User: How can a small protein grip a site that offers an exposed strand edge, with backbone groups needing hydrogen-bond partners, beside a helix mixing greasy and charged side chains? The target is a 3-hydroxymyristoyl/3-hydroxydecanoyl-(acyl carrier protein) dehydratase from Chengkuizengella, and the binder has 75 residues.

Target: MLPQKWPFRFIDHITAYKQREYIRGTYYISQTTSIIKDQIQTFPASFITEGLAQLAVIFITLETKPLEENEVPLLGSIKMESFQDLPWHLEKVKYEISPIKIFDSQAVLYGVASVENKVICKGELSVAKSIR

Starting binder: MKRISYDLYYYDGTVYAHVSERDEDTGREELLIRATYDADGNLRVAYAAKDVSPEKVEEVLEMIKRLAKYFGGLQ

The predicted pose of the binder on its target:
Amino acid sequence: MLPQKWPFRFIDHITAYKQREYIRGTYYISQTTSIIKDQIQTFPASFITEGLAQLAVIFITLETKPLEENEVPLLGSIKMESFQDLPWHLEKVKYEISPIKIFDSQAVLYGVASVENKVICKGELSVAKSIR
Amino acid sequence: MKRISYDLYYYDGTVYAHVSERDEDTGREELLIRATYDADGNLRVAYAAKDVSPEKVEEVLEMIKRLAKYFGGLQ
Repeated sequence: MLPQKWPFRFIDHITAYKQREYIRGTYYISQTTSIIKDQIQTFPASFITEGLAQLAVIFITLETKPLEENEVPLLGSIKMESFQDLPWHLEKVKYEISPIKIFDSQAVLYGVASVENKVICKGELSVAKSIR
Repeated sequence: MKRISYDLYYYDGTVYAHVSERDEDTGREELLIRATYDADGNLRVAYAAKDVSPEKVEEVLEMIKRLAKYFGGLQ
């Protein structure tokens, strides 16, 4: 469950979690509104990057102490590579976040997104818990 | 084929964003957009490659704005 409310959700389900190893999720591309589909020719890869960021935030909240009242999970950096052309006929994106290194309130994570078992986006994210 | 690389980081209240394109066949990398999103909500484009369409620039800027909300507690 997402610890904070975001304007757009790019994760439909959390499908697996194994402590200190990974978290996995899925997003059905058909969840994107029809207005967006009509105005752009391809599914923007940036939505996939945002989905990985959302899953990374979830992972750090599960791997570390519960948030204090005044703590929020934040990104420190994102470095991601993606393919440029993602056609709308793609059905489901699968995400995986795994740890490179976890500290008490920070983590460096690796993210991968795939469609039909082909990697379409991958890279590193850093996340931290910080006082609001 | 071609890959788009998004390199965003947060420093001292500002999100810095570098977007580049990497040609898998040659290994060459070309900067497409360099932008900043500061703590006051100002989104500034420091560089945009000549052949990048206005639609692509707008897409990238919207992505930077959406992702910036996850940095620095802007929300």

Expert: The starting design lays its first strand along the target's Gly76 to Ser82, pairing backbone to backbone. Its helix covers the neighbouring surface, including the target's Ser46, Glu50 and Leu75. All structures and binding effects here are model predictions, so experiments might show something different. Each mutant is compared with the parent, meaning the best design so far.

User: What happens with Arg3 to His in the binder's first strand, together with Gly73 to Ala in a loop?

Expert: This mutant is predicted to bind worse. Arg3 forms a salt bridge with the target's Glu81 and rests on Phe83. The mutant docks differently, with His3 only grazing target Lys18, and Ala73 brushing Arg9 where glycine brushed Leu74. Shorter, mostly neutral histidine may be a poor substitute for arginine, but either edit could be responsible.

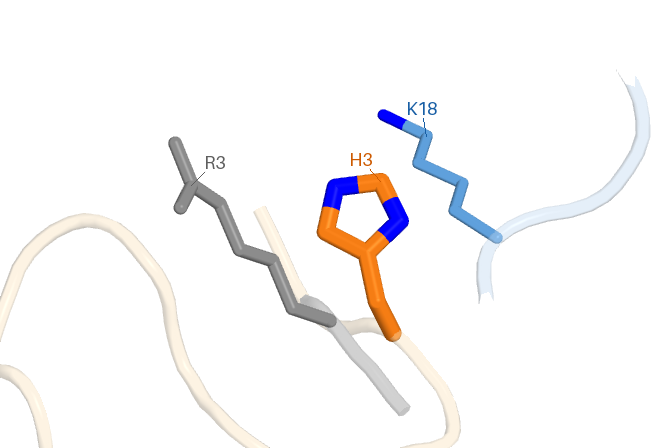
Arg3 to His with target Lys18, showing the old side chain in gray, the new in orange and target residues in blue. Throughout, dashed lines are the polar contacts of just the one model drawn; the description keeps to bonds found in a majority of the models.

User: And Tyr6 to Asn, in the same strand?

Expert: The predicted effect is strongly negative. Tyr6 pairs its backbone with the target's Met80, whereas the mutant has no reliable docked structure. Asparagine could make the same backbone bond, so the loss probably reflects the missing ring or its weaker preference for strands.

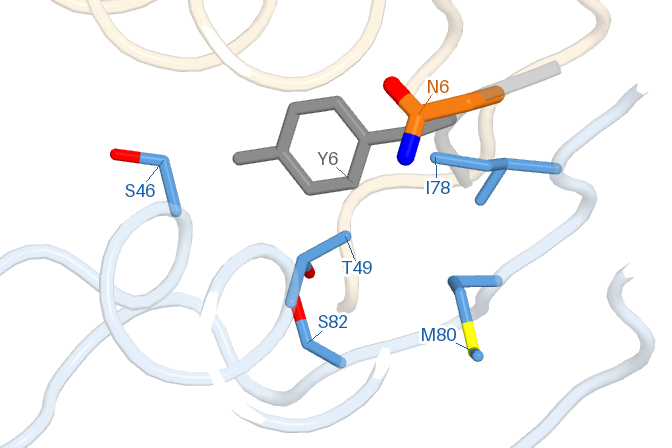
Tyr6 to Asn with target Ser46, Thr49, Ile78, Met80 and Ser82.

User: What about Tyr10 to Gln in the strand with Phe71 to Lys in the helix?

Expert: The pair underperforms in silico. Gln10 keeps the backbone bond to target Gly76 and adds a hydrogen bond to the backbone of Leu75. However, Phe71 covers the target from Leu75 to Ile78, while Lys71 merely skims Val72 and Pro73. The binder shifts, and its Tyr70 loses hydrogen bonds to target Gln54 and Leu75. Putting a charge on a largely nonpolar patch is a plausible cause, though the edits are not separated.

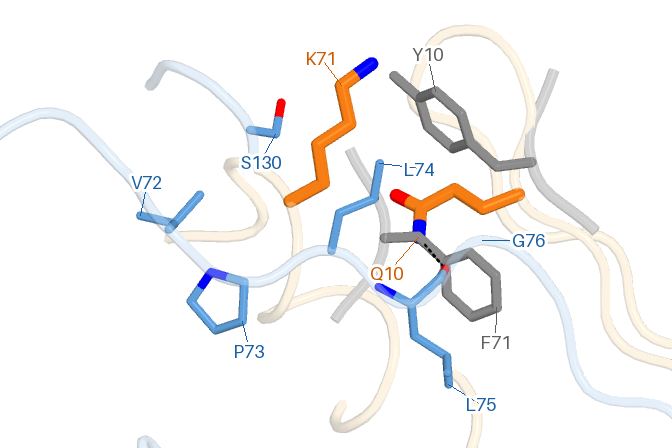
Phe71 to Lys and Tyr10 to Gln with target Val72, Pro73, Leu74, Leu75, Gly76 and Ser130.

User: How does strand Ser5 to Gly fare with helix Tyr70 to Leu?

Expert: Together they are expected to reduce affinity sharply. In the parent, Ser5 lightly touches target Met80 and Glu81, while Tyr70 lies against Glu50, Gln54 and Leu75 and hydrogen-bonds to the latter two. The mutant cannot be placed with confidence. Glycine may loosen the strand, or the ring may be missed; this pair cannot tell us which.

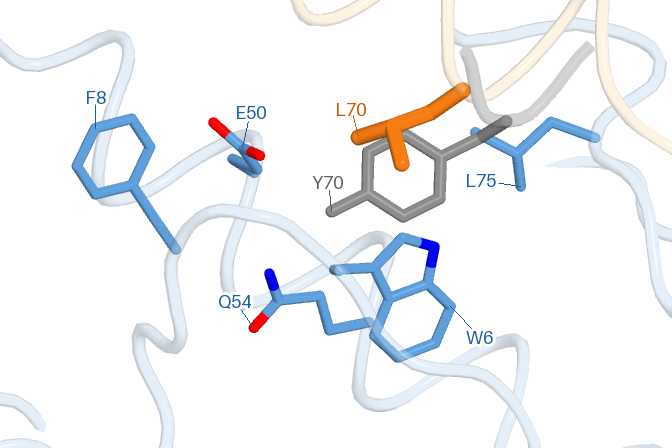
Tyr70 to Leu with target Trp6, Phe8, Glu50, Gln54 and Leu75.

User: Suppose Tyr70 to Leu comes with Leu67 to Ile, also in the helix.

Expert: That combination is predicted to bind better and becomes the parent. Leu70 gives up tyrosine's hydrogen bonds but nestles against target Ala53, Gln54 and Val57, a mostly aliphatic patch. Ile67 keeps leucine's contact with target Ile78 and loses that with Glu50. Binder Tyr6 also gains packing on target Ser46 and a hydrogen bond to its backbone, although Phe71 loses some contact. The helix may sit more comfortably, but neither edit alone can be credited.

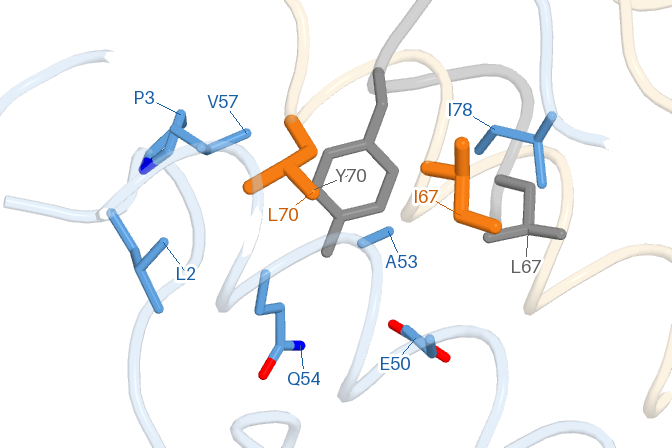
Tyr70 to Leu and Leu67 to Ile with target Leu2, Pro3, Glu50, Ala53, Gln54, Val57 and Ile78.

User: What does Met63 to Phe do, earlier in that helix?

Expert: It is expected to enhance affinity, and is carried forward. Methionine lies against target Ser46 and Thr49; phenylalanine keeps both and reaches Glu50. A broad, rigid ring probably covers this face of the target's helix more fully, since even polar residues offer carbon atoms to pack against.

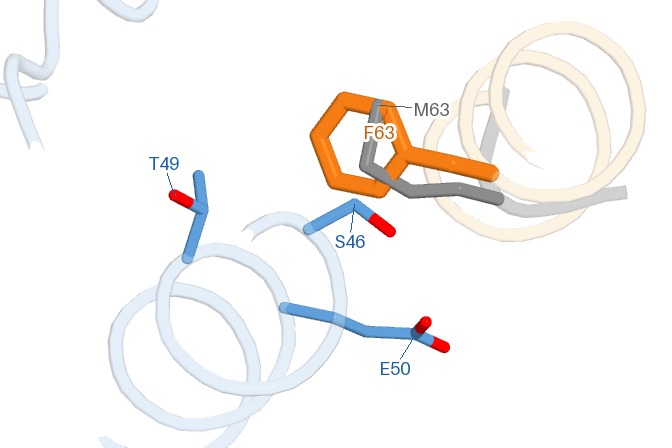
Met63 to Phe with target Ser46, Thr49 and Glu50.

User: And Phe63 to Gln at the same position?

Expert: Predicted binding is much worse. The packing on target Ser46, Thr49 and Glu50 disappears, and the binder docks another way, with Gln63 just brushing Tyr17. Glutamine is close to methionine in size, which suggests that this position needs nonpolar character as well as bulk.

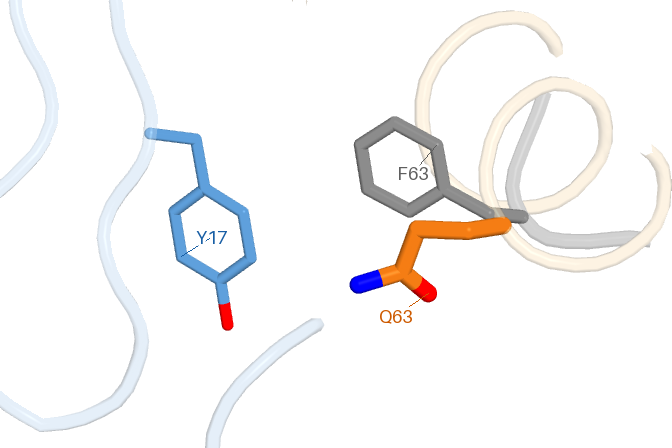
Phe63 to Gln with target Tyr17.

User: Back in the binder's first strand, what about Leu8 to Phe?

Expert: This mutant outperforms the parent in silico and replaces it. Both residues pair their backbone with target Ile78, but phenylalanine also packs against it, while binder Ile67 loses that contact. Farther away, binder Lys56 trades a salt bridge with target Asp85 for a hydrogen bond to Gln84, and binder Glu59 no longer sits near the like-charged Asp85. The ring probably helps by adding a nonpolar contact alongside the strand pairing.

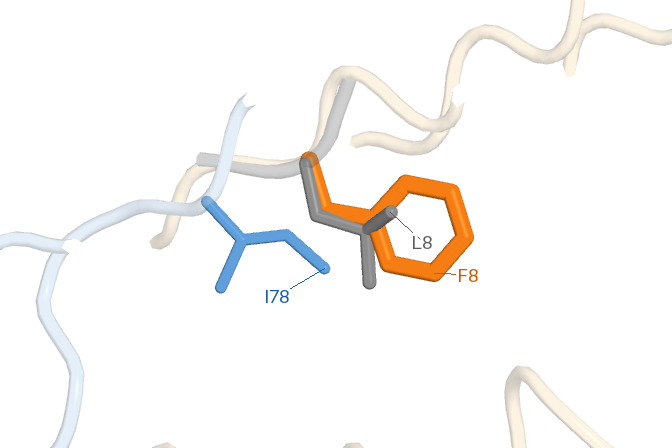
Leu8 to Phe with target Ile78.

User: How about Ile64 to Val and Phe71 to Met, both in the helix?

Expert: These are expected to hurt. Neither residue at 64 touches the target consistently. Phe71 spans target Leu75 through Ile78, whereas methionine retains only Leu75 and Ser77, and binder Arg66 comes off target Phe47. A flat ring seems to cover this stretch better than a flexible chain, although valine might also weaken the binder's own core.

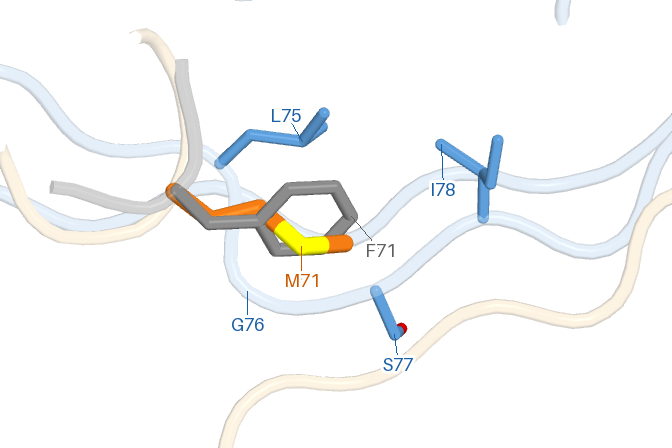
Phe71 to Met with target Leu75, Gly76, Ser77 and Ile78.

User: What of Gln75 to Asn, at the binder's tail?

Expert: Predicted binding is essentially unchanged, and the parent stays. Neither amide makes a lasting contact with the target, so shortening it probably matters little.

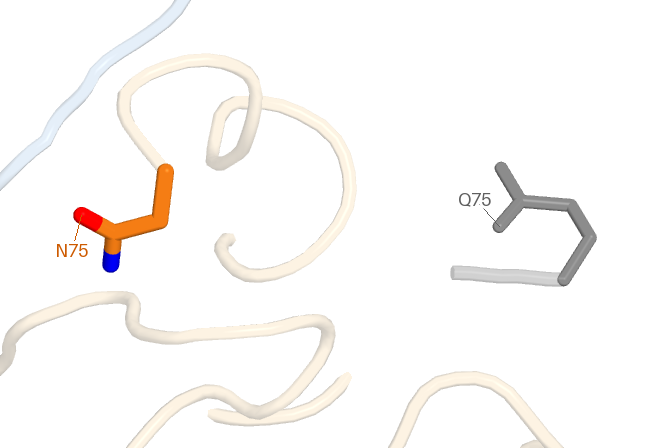
Gln75 to Asn, with no target residue near enough to draw.

User: What does Ser5 to Gly do by itself?

Expert: It is predicted to bind far worse. Serine only grazes target Met80 and Glu81, yet with glycine no dependable complex emerges. Those faint contacts hardly explain it. More likely, glycine's flexibility destabilizes the strand between binder Ile4 and Tyr6, which both pair with the target. This edit may also account for the earlier result alongside Tyr70 to Leu.

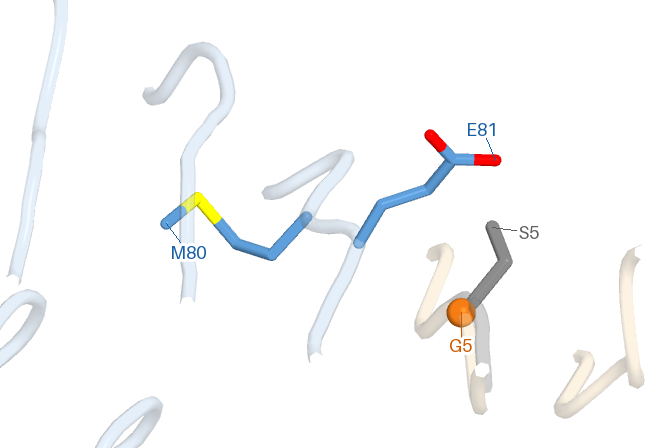
Ser5 to Gly with target Met80 and Glu81.

User: And Met1 to Trp, at the binder's other end?

Expert: The edit is expected to hurt badly. Met1 rests on target Phe83, and the tryptophan mutant has no trustworthy docking. The bulky ring may not fit there, but the contacts do not explain so large an effect from a terminal residue.

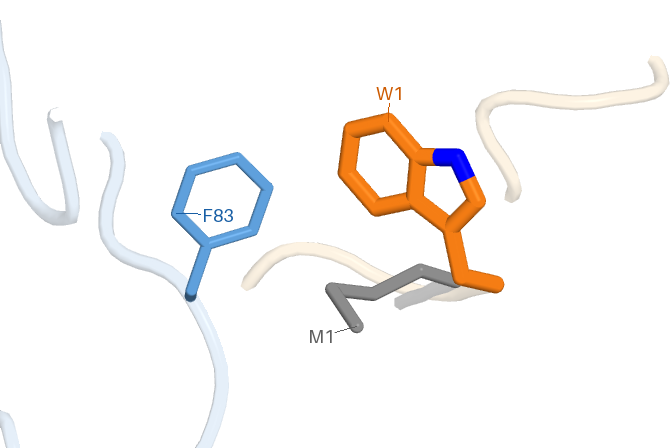
Met1 to Trp with target Phe83.

User: What happens with strand Tyr6 to Phe plus helix Ile67 to Met?

Expert: The predicted effect is negative. Phe6 preserves the packing on target Ala45, Ser46 and Thr49 and the pairing with Met80, but lacks the hydroxyl to bond with the backbone of Ser46. Met67 presses on target Glu50, Ala53 and Ile78, which isoleucine only skims, while binder Arg66 loses target Phe47. The missing hydrogen bond may outweigh the added packing, or methionine may crowd the interface.

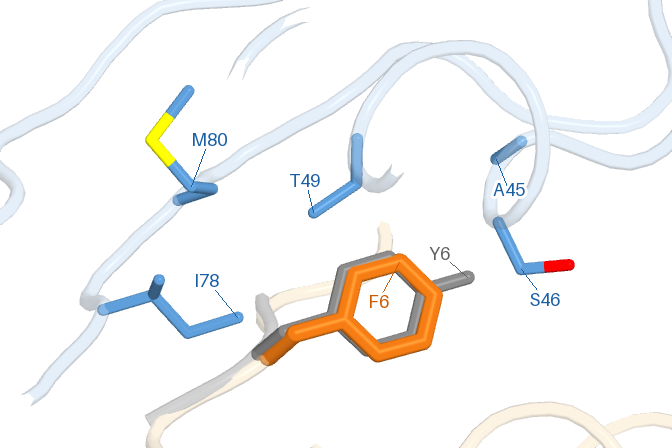
Tyr6 to Phe with target Ala45, Ser46, Thr49, Ile78 and Met80.

User: What about Arg66 to Tyr in the helix?

Expert: Affinity is expected to drop steeply. Arg66 lies on target Phe47 and forms a salt bridge with Glu50; with tyrosine, the binder finds no convincing position. A neutral ring cannot make that bridge, which may leave the glutamate poorly compensated.

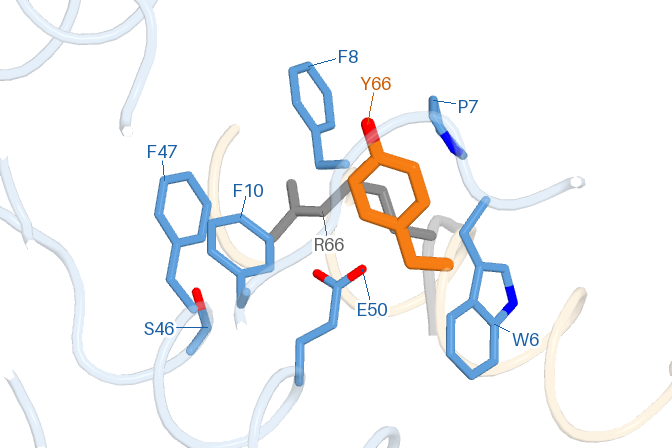
Arg66 to Tyr with target Trp6, Pro7, Phe8, Phe10, Ser46, Phe47 and Glu50.

User: And Arg66 to Lys, combined with strand Ile4 to Asn?

Expert: This mutant underperforms by a wide margin in silico. Ile4 pairs with target Ser82 and packs on it and Gln84, while Arg66 holds Phe47 and Glu50. The mutant's placement is too uncertain to read contacts from. Lysine keeps the charge but lacks arginine's flat tip, and asparagine suits strands less than isoleucine, so either could be the cause.

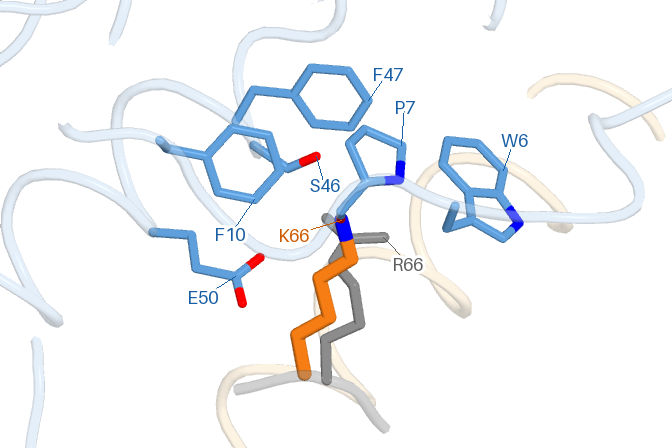
Arg66 to Lys with target Trp6, Pro7, Phe10, Ser46, Phe47 and Glu50.

User: How does Lys69 to Arg, in the helix, compare?

Expert: The predicted effect is about neutral, so it is not carried forward. Lysine brushes target Leu74, whereas arginine rests on Pro7, and binder Arg66 gains a hydrogen bond to target Ser46. These contacts may be too exposed to add much.

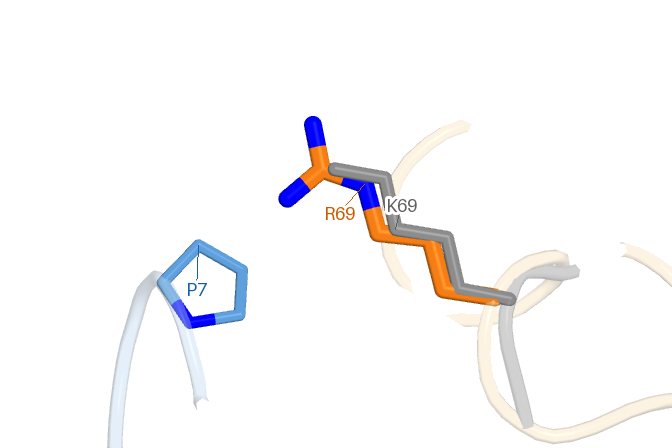
Lys69 to Arg with target Pro7.

User: What about Arg3 to Tyr, in the first strand?

Expert: It is predicted to bind much worse. In this parent, Arg3 stretches along target Glu81, Ser82 and Phe83, and the tyrosine mutant yields no credible complex. Together with the histidine mutant, this suggests that a long, flexible, positive side chain suits the spot better than a ring.

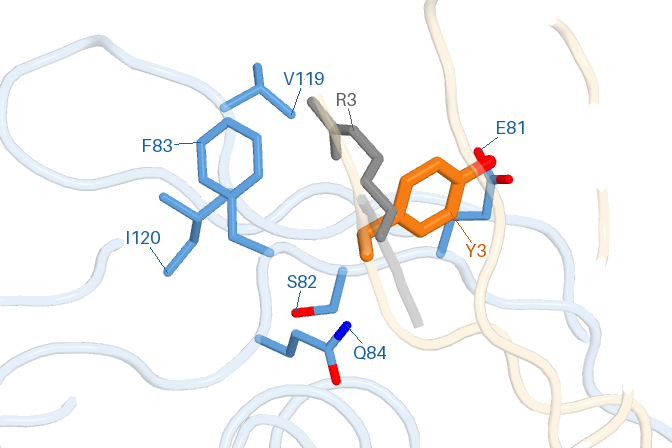
Arg3 to Tyr with target Glu81, Ser82, Phe83, Gln84, Val119 and Ile120.

User: Which design comes out best overall?

Expert: The one carrying Leu8 to Phe, Met63 to Phe, Leu67 to Ile and Tyr70 to Leu. It is predicted to bind far better than the start, with a confidently modelled interface.

Final binder: MKRISYDFYYYDGTVYAHVSERDEDTGREELLIRATYDADGNLRVAYAAKDVSPEKVEEVLEFIKRIAKLFGGLQ

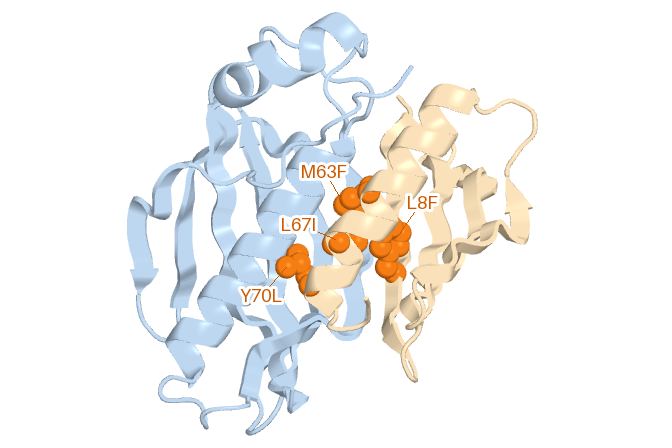
The final complex, with the target pale blue, the binder pale orange and side chains that differ from the start as orange spheres.

User: So what does this target want from a binder?

Expert: The predictions favor a firm strand whose positions 4, 6, 8 and 10 pair with the target's Ser82, Met80, Ile78 and Gly76. On that strand, they favor arginine at 3, tyrosine at 6 for packing and hydrogen bonding at target Ser46, and phenylalanine at 8 against target Ile78.

On the binder's helix, they favor phenylalanine at 63 over target Ser46, Thr49 and Glu50, and arginine at 66 to meet Phe47 and Glu50. Isoleucine at 67 with leucine at 70, and phenylalanine at 71 over target Leu75 to Ile78, are also preferred, though that evidence comes from paired edits. Binder positions 69 and 75 tolerate conservative swaps.

The predictions argue against glycine at 5, asparagine at 6, glutamine at 63, tryptophan at 1 and tyrosine at 3 or 66, and less certainly against lysine or methionine at 71.